Editing a minibinder against a clostridial Ig-like domain-containing protein

The target was an Ig-like domain-containing protein from Clostridia.

Target sequence: MRKVFVDVTAVFSKEGILVPISFVWEDGERYEVDKILDCRNAASLKAGGCGVRYTCRVCGKETFLFLEDNRWFMEGK

Starting binder: SLSREDRELLRFLRRALRVFERSGDVGAVLRLFRDGASPSISSRFARFWKRQPGKSFIEAIRELIEELQ

Predicted structure:
């Protein structure tokens, strides 16, 4: 799995609850998060830290958006 | 018996779970926490959830309800 770091527009609370809204993919296009299906505290992402995995509906498909150490990434080929 | 703060937390968590059951939308639940939770409720739940490795937000809500009731 390849990490693809992306710019994310998100809304957050001071208490650390964060809602991703959209992201910019490698193709330079902005994609909207239509629905959040799951939000998981992902200790299994820990190869260097704790993170959160969002399962998002984007363009009719499910995809993962990861937040780790204040950086956002998605999976690439 | 539960403290006032614990009863308030339990009531909020049950409301949040109902939002999820009606919508299937975790985003709606996250927004309810952002907009409707007192700072005390938000911080207590965030600390609980962060200690729950591999748990979803919804699973953590259910578990904390179980612990409080």
């Amino acid at each position: 799995m390849r990490k693809v770091f992306v710019d994310v527009t998100a809304v957050f609370s001071k208490e650390g609850i964060l809602v991703p809204i959209s992201f910019v993919w490698e193709d330079g296009e902005r994609y909207e998060v239509d629905k959040i299906l799951d939000c998981r505290n992902a200790a299994s992402l820990k190869a260097g830290g704790c993170g959160v995995r969002y399962t998002c509906r984007v363009c009719g498909k499910e995809t993962f958006l990861f937040l780790e150490d204040n950086r956002w990434f998605m999976e690439g080929k | 018996s539960l403290s006032r703060e614990d009863r308030e937390l339990l009531r909020f968590l049950r409301r949040a779970l109902r939002v999820f059951e009606r919508s299937g939308d975790v985003g709606a639940v996250l927004r309810l926490f952002r907009d409707g939770a007192s700072p005390s409720i938000s911080s207590r739940f965030a600390r609980f959830w962060k200690r729950q490795p591999g748990k979803s937000f919804i699973e953590a809500i259910r578990e904390l309800i179980e612990e409080l009731q």

All structures and effects on binding here were computed predictions, best read as informed guesses and not as measurements.

Once the edit of tryptophan 49 to phenylalanine was introduced, the binder was predicted to bind far more tightly. The smaller ring, in helix 3, gave up the target's Cys39 and Val52 but still lay against Arg40 and Asn41. The binder's Leu30 and Phe57 now reached Cys39, suggesting that less bulk let neighboring helices settle in. This design became the parent sequence.

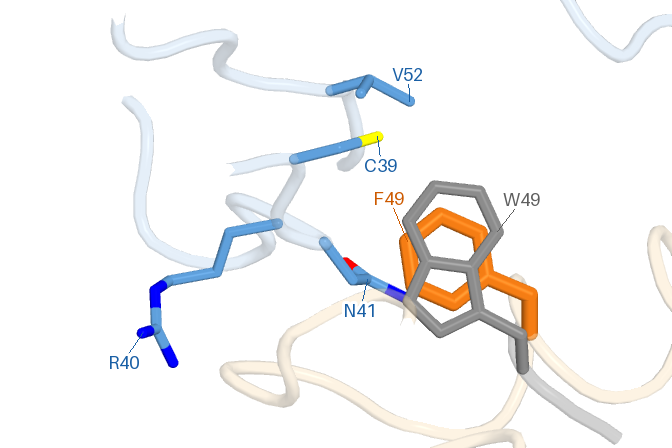
Tryptophan 49 to phenylalanine, with the old side chain gray, the new one orange, and target Cys39, Arg40, Asn41 and Val52 blue. Here and below, any dashes link polar atoms that lie close in one sampled model; some don't hold up in repeat predictions, and the text doesn't count them.

Introduced into the parent sequence, serine 43 to lysine, glycine 54 to tryptophan and serine 56 to tyrosine produced a large loss in predicted binding. The binder could no longer be placed reliably. Its Gly54 had made backbone hydrogen bonds to the target's Arg40 and Asn41, so bulky rings may have crowded that loop.

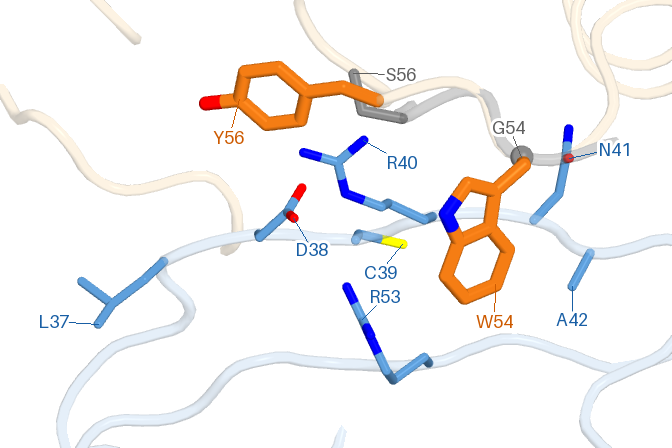
Glycine 54 to tryptophan and serine 56 to tyrosine, near target Asp38, Cys39, Arg40 and Asn41.

In helix 3 and the following loop, phenylalanine 49 to tryptophan, lysine 50 to methionine and lysine 55 to methionine weakened modelled binding. Met50 reached the target's Cys50, but the binder's Phe57 left target Ile17. Given the first design, the restored tryptophan was a plausible cause.

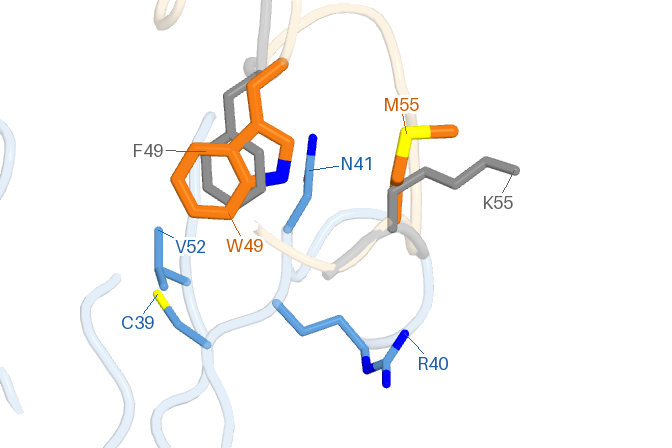
Phenylalanine 49 to tryptophan and lysine 55 to methionine, near target Cys39, Arg40, Asn41 and Val52.

Arginine 34 to asparagine, serine 43 to arginine and glutamine 52 to arginine made little difference to predicted binding. Asn34 hydrogen-bonded to the backbone of target Ile17, and Arg43 formed a salt bridge with target Glu15. Exposed polar groups give up water to pair, which may explain the lack of benefit. The edits were not kept.

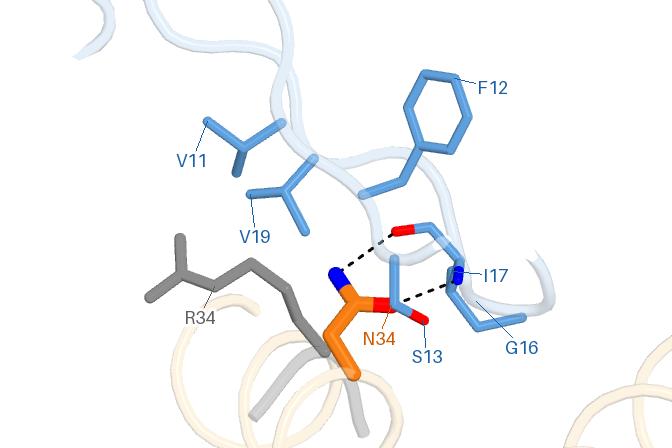
Arginine 34 to asparagine, near target Val11, Gly16 and Ile17.

With arginine 34 to asparagine, lysine 55 to methionine and phenylalanine 57 to valine, computed affinity improved over the parent sequence. Asn34 again bonded to target Ile17, while Met55 and Val57 preserved backbone bonds to target Asn41 and Cys39. The binder's Ser23 and Val26 gained backbone bonds to the target strand at Lys35 and Ile36. No edit could be credited alone, and all three were carried forward.

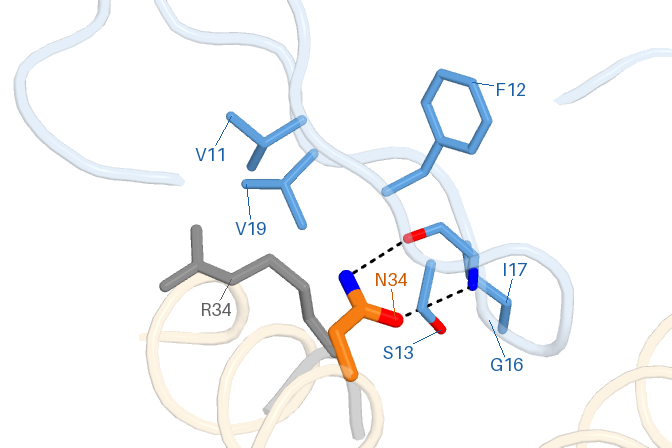
Arginine 34 to asparagine, beside target Val11, Ser13 and Ile17.

Once methionine 55 was changed to aspartate, the design became a weaker binder in the prediction. The backbone bond to target Asn41 survived, but the binder's Ser43 and Phe49 slipped off target Glu15 and Ile17. The contacts at position 55 itself did not explain the loss.

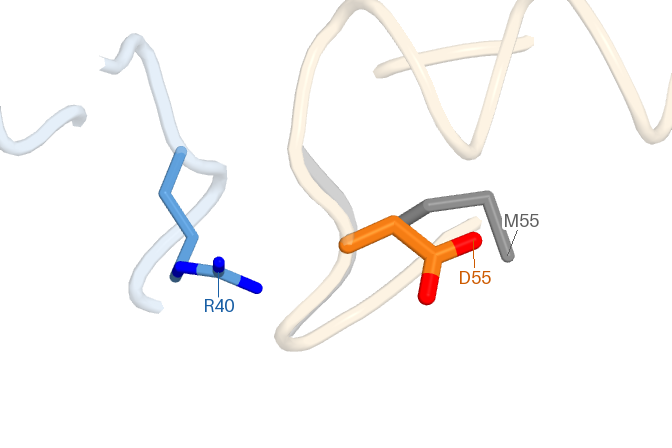
Methionine 55 to aspartate, near target Arg40.

Added to the parent sequence, serine 42 to glutamine and lysine 50 to methionine produced a gain in predicted binding. Serine had only rested against target Glu15, whereas the longer glutamine hydrogen-bonded to that residue's backbone and to target Ser13. Further along helix 3, Met50 added a nonpolar contact with target Val52. Both edits were kept.

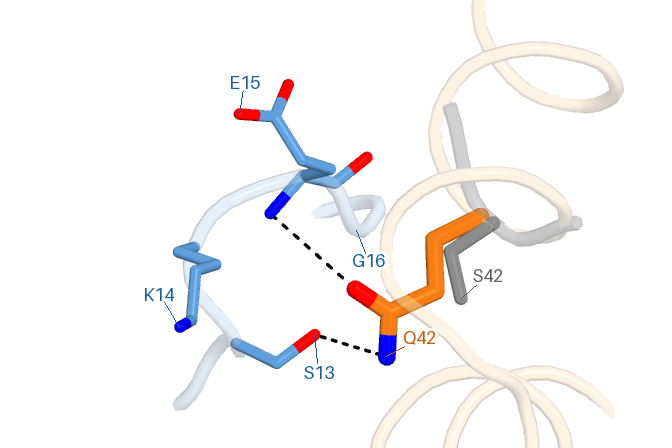
Serine 42 to glutamine, near target Ser13 and Glu15.

Across helices 2 and 3, valine 26 to leucine, glutamine 42 to histidine and arginine 51 to leucine greatly weakened modelled binding. Leu26 traded target Leu37 for Cys39, and Leu51 made no lasting contact. His42 lacked glutamine's hydrogen bonds to target Ser13 and Glu15, a likely contributor.

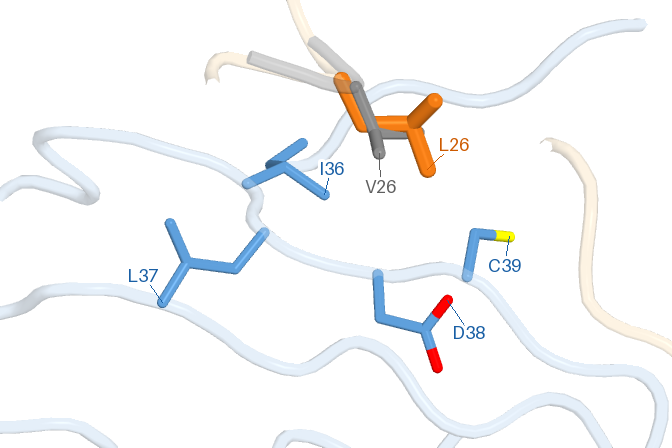
Valine 26 to leucine, along target Ile36, Leu37, Asp38 and Cys39.

Glutamine 42 to leucine, on its own, was predicted to impair binding severely. Leucine touched target Gly16, but its side chain could not hydrogen-bond to Ser13 or Glu15. This polar turn of the target appeared to want a polar partner.

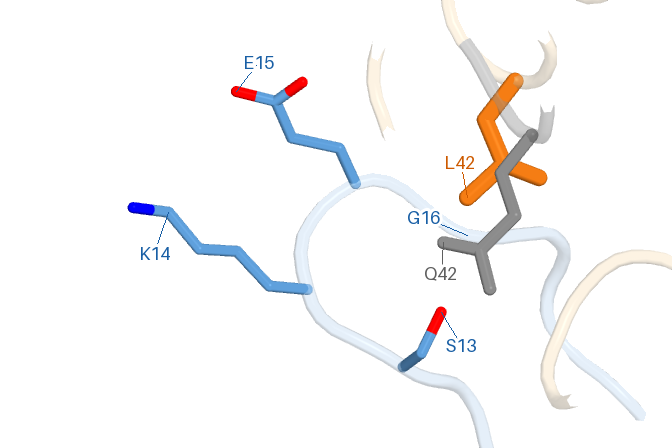
Glutamine 42 to leucine, near target Ser13, Glu15 and Gly16.

For arginine 31 to leucine, asparagine 34 to phenylalanine and alanine 46 to asparagine, expected affinity rose above that of the parent sequence. Leu31 settled on target Val19, which arginine had only grazed. Phe34 gave up the bond to target Ile17 and spread across Val11, Phe12 and Ser13, while Asn46 bonded to the backbone of target Glu15. The combination plausibly matched nonpolar groups to the strands and an amide to the turn, and it became the parent sequence.

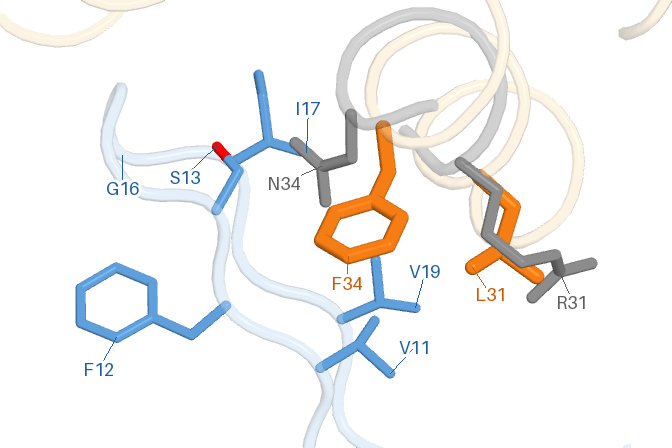
Asparagine 34 to phenylalanine and arginine 31 to leucine, near target Val11, Phe12, Ser13 and Val19.

Once proline 39 to asparagine, glutamine 42 to valine and serine 56 to tyrosine were introduced, predicted binding became far weaker. No dependable bound arrangement emerged. Valine could not have supplied glutamine's bond to target Ser13, and the binder's Tyr56 had also appeared in the earlier design that could not be placed.

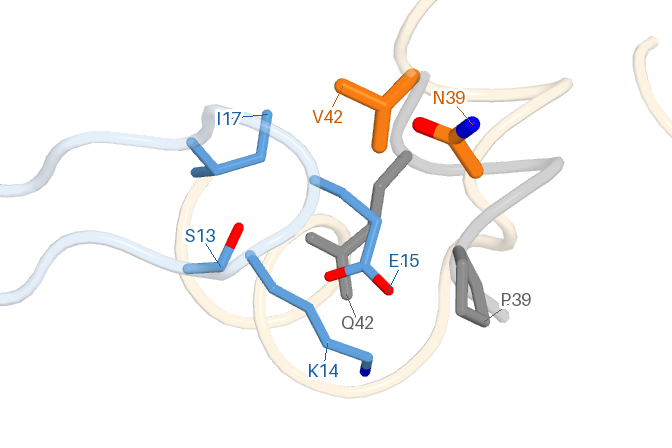
Glutamine 42 to valine and proline 39 to asparagine, near target Ser13, Glu15 and Ile17.

Introduced into the parent sequence, phenylalanine 20 to isoleucine and serine 56 to glutamine produced a large loss in computed binding. Gln56 gained a hydrogen bond to target Asp38 and leaned on Arg40, but the binder's Glu59 lost its salt bridge to that arginine. Position 20 lay off the interface in helix 1, so any effect there may have come through the binder's fold.

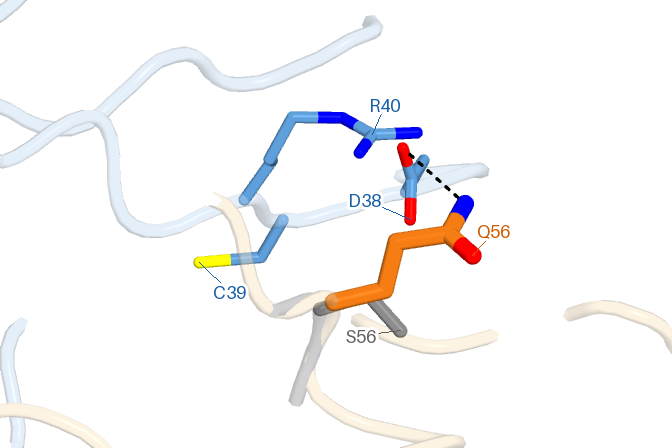
Serine 56 to glutamine, near target Asp38, Cys39 and Arg40.

In the binder's loop before helix 4, methionine 55 to isoleucine left predicted binding about as it was. Both residues bonded to target Asn41 through the backbone, which may be why the nonpolar swap was tolerated, although aspartate had not been. Methionine stayed.

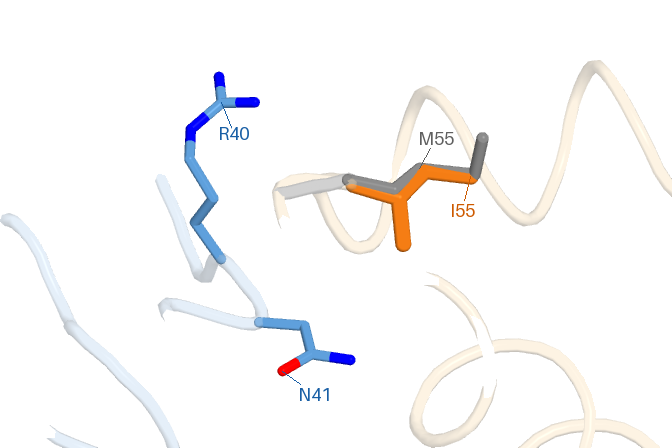
Methionine 55 to isoleucine, near target Arg40 and Asn41.

Glycine 36 to histidine, phenylalanine 49 to tryptophan and glutamine 52 to arginine made no real difference to expected binding. His36 stayed clear of the target, Arg52 kept the backbone bond to target Asn41, and Trp49 added target Val52, while the binder's Asn46 lost its bond to target Glu15. Tryptophan's cost thus seemed to depend on its surroundings. The parent sequence was unchanged.

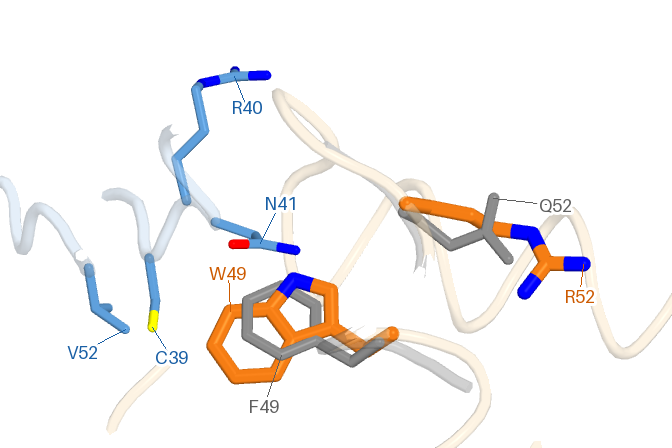
Phenylalanine 49 to tryptophan and glutamine 52 to arginine, near target Cys39, Arg40, Asn41 and Val52.

With glycine 24 to tryptophan, glycine 27 to tyrosine and proline 39 to arginine, modelled affinity fell far below that of the parent sequence. Tyr27 reached target Val19, Ile21 and Ile36, but the binder's Val26 and Leu30 lost target Asp38 and Ile17, as if the ring had wedged helix 2 aside. Arg39 formed a salt bridge with target Glu15, yet also sat near the like charge of target Lys14.

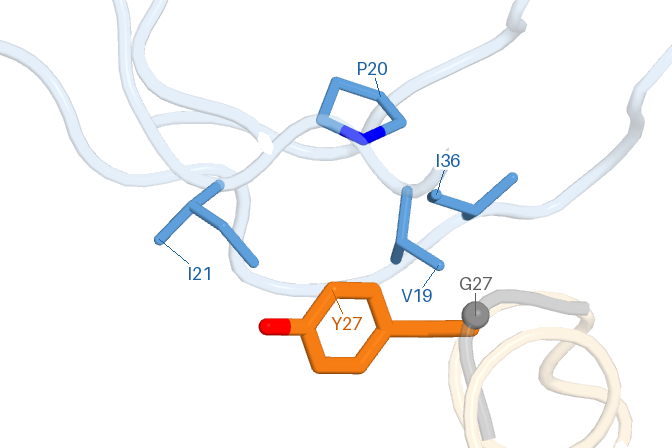
Glycine 27 to tyrosine, near target Val19, Ile21 and Ile36.

Once phenylalanine 33 to tyrosine, phenylalanine 49 to tyrosine and glycine 54 to alanine were made, the design became a far weaker binder in the prediction. Tyr33 left target Ile17, and Tyr49 bonded to the backbone of target Asn41 but no longer covered Cys39 and Arg40. The binder's Phe34 also came off its patch. The added hydroxyls may have suited these snug sites poorly.

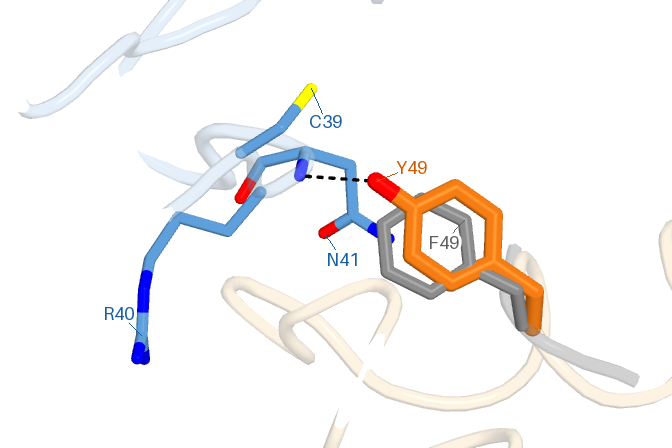
Phenylalanine 49 to tyrosine, near target Cys39, Arg40 and Asn41, with the old binder overlaid on the new pose.

Placed in the parent sequence, glutamine 42 to serine, serine 43 to arginine and valine 57 to isoleucine produced a steep loss in predicted binding. Ile57 held target Cys39 as valine had, but Arg43 lost touch with target Glu15. Ser42, though polar, was apparently too short to bond to target Ser13.

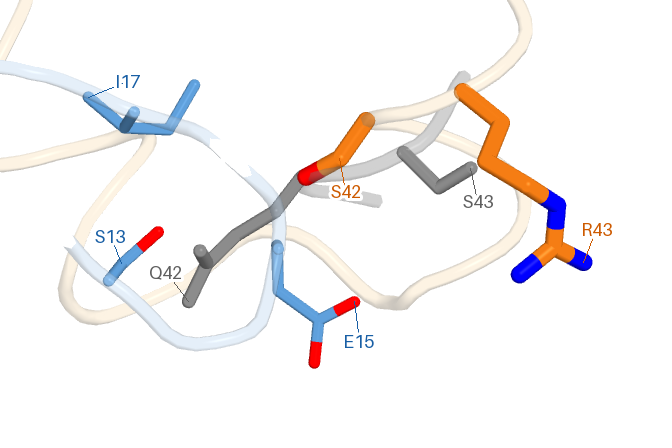
Glutamine 42 to serine and serine 43 to arginine, near target Ser13, Glu15 and Ile17.

In the binder's loops, aspartate 25 to methionine, proline 53 to serine and glycine 54 to asparagine sharply weakened computed binding. Asp25 had lain against the target's positively charged Lys35 and bonded to the backbone of Ile36, and methionine did neither. Asn54 lost the backbone bond to target Arg40, so either loop could have been responsible.

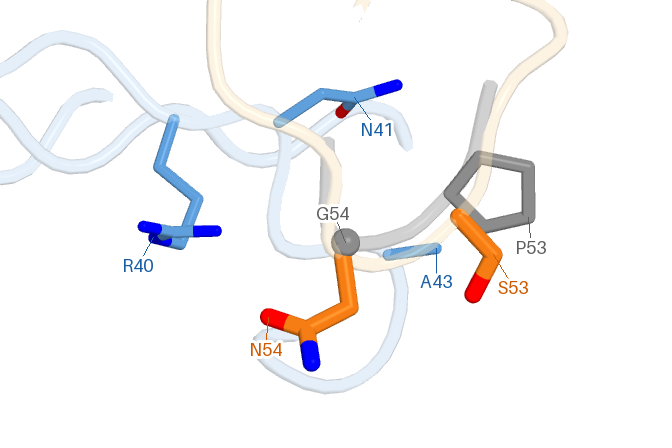
Glycine 54 to asparagine and proline 53 to serine, near target Arg40, Asn41 and Ala43.

For aspartate 25 to lysine and phenylalanine 34 to histidine, predicted affinity was greatly diminished. His34 kept phenylalanine's contacts and added a bond to the backbone of target Phe12. Lys25, however, disengaged, perhaps repelled by target Lys35, and the binder's Ser23 and Val26 lost their backbone bonds to that strand.

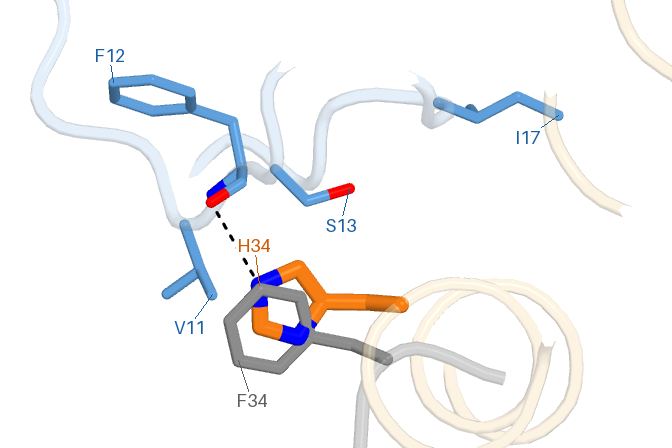
Phenylalanine 34 to histidine, near target Val11, Phe12 and Ser13.

The best design overall was the tenth, predicted to bind far better than the starting binder and with a confidently modelled interface. It carried Leu31, Phe34, Gln42, Asn46, Phe49, Met50, Met55 and Val57.

Final binder: SLSREDRELLRFLRRALRVFERSGDVGAVLLLFFDGASPSIQSRFNRFFMRQPGMSVIEAIRELIEELQ

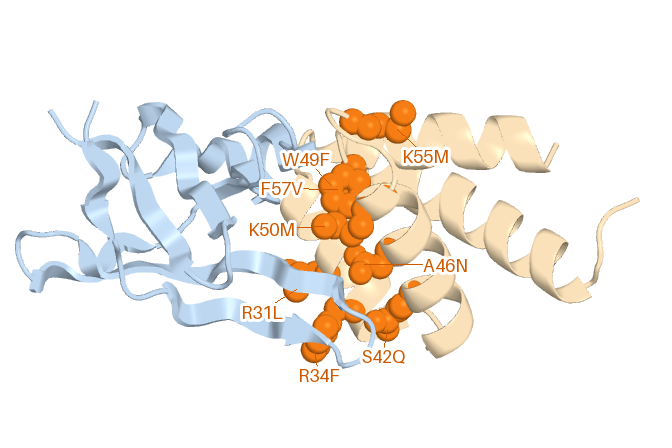
The final complex, with the target pale blue, the binder pale orange and the side chains that differ from the start as orange spheres.

The predictions favored a binder that hydrogen-bonded along the target from Lys35 to Asn41, largely through its own backbone at positions 23, 26, 49, 50, 52, 54, 55 and 57, with the acidic Asp25 beside target Lys35 and Glu59 paired with target Arg40. Binder position 49 did best with phenylalanine, although tryptophan was tolerated in one combination, and position 55 preferred methionine or isoleucine to aspartate. At the target's turn around Ser13 and Glu15, they favored amides, Asn46 and especially Gln42, since every design that replaced this glutamine fared far worse. On helix 2, they favored nonpolar Leu30, Leu31, Phe33 and Phe34 over the target's Val11, Ile17 and Val19.

The predictions argued most directly against leucine at binder position 42 and aspartate at 55. Less certainly, because the edits came in groups, they argued against replacing Asp25, enlarging Gly27, Gly54 or Ser56, and adding hydroxyls to Phe33 and Phe49. New contacts often failed to help when established ones were lost along the way.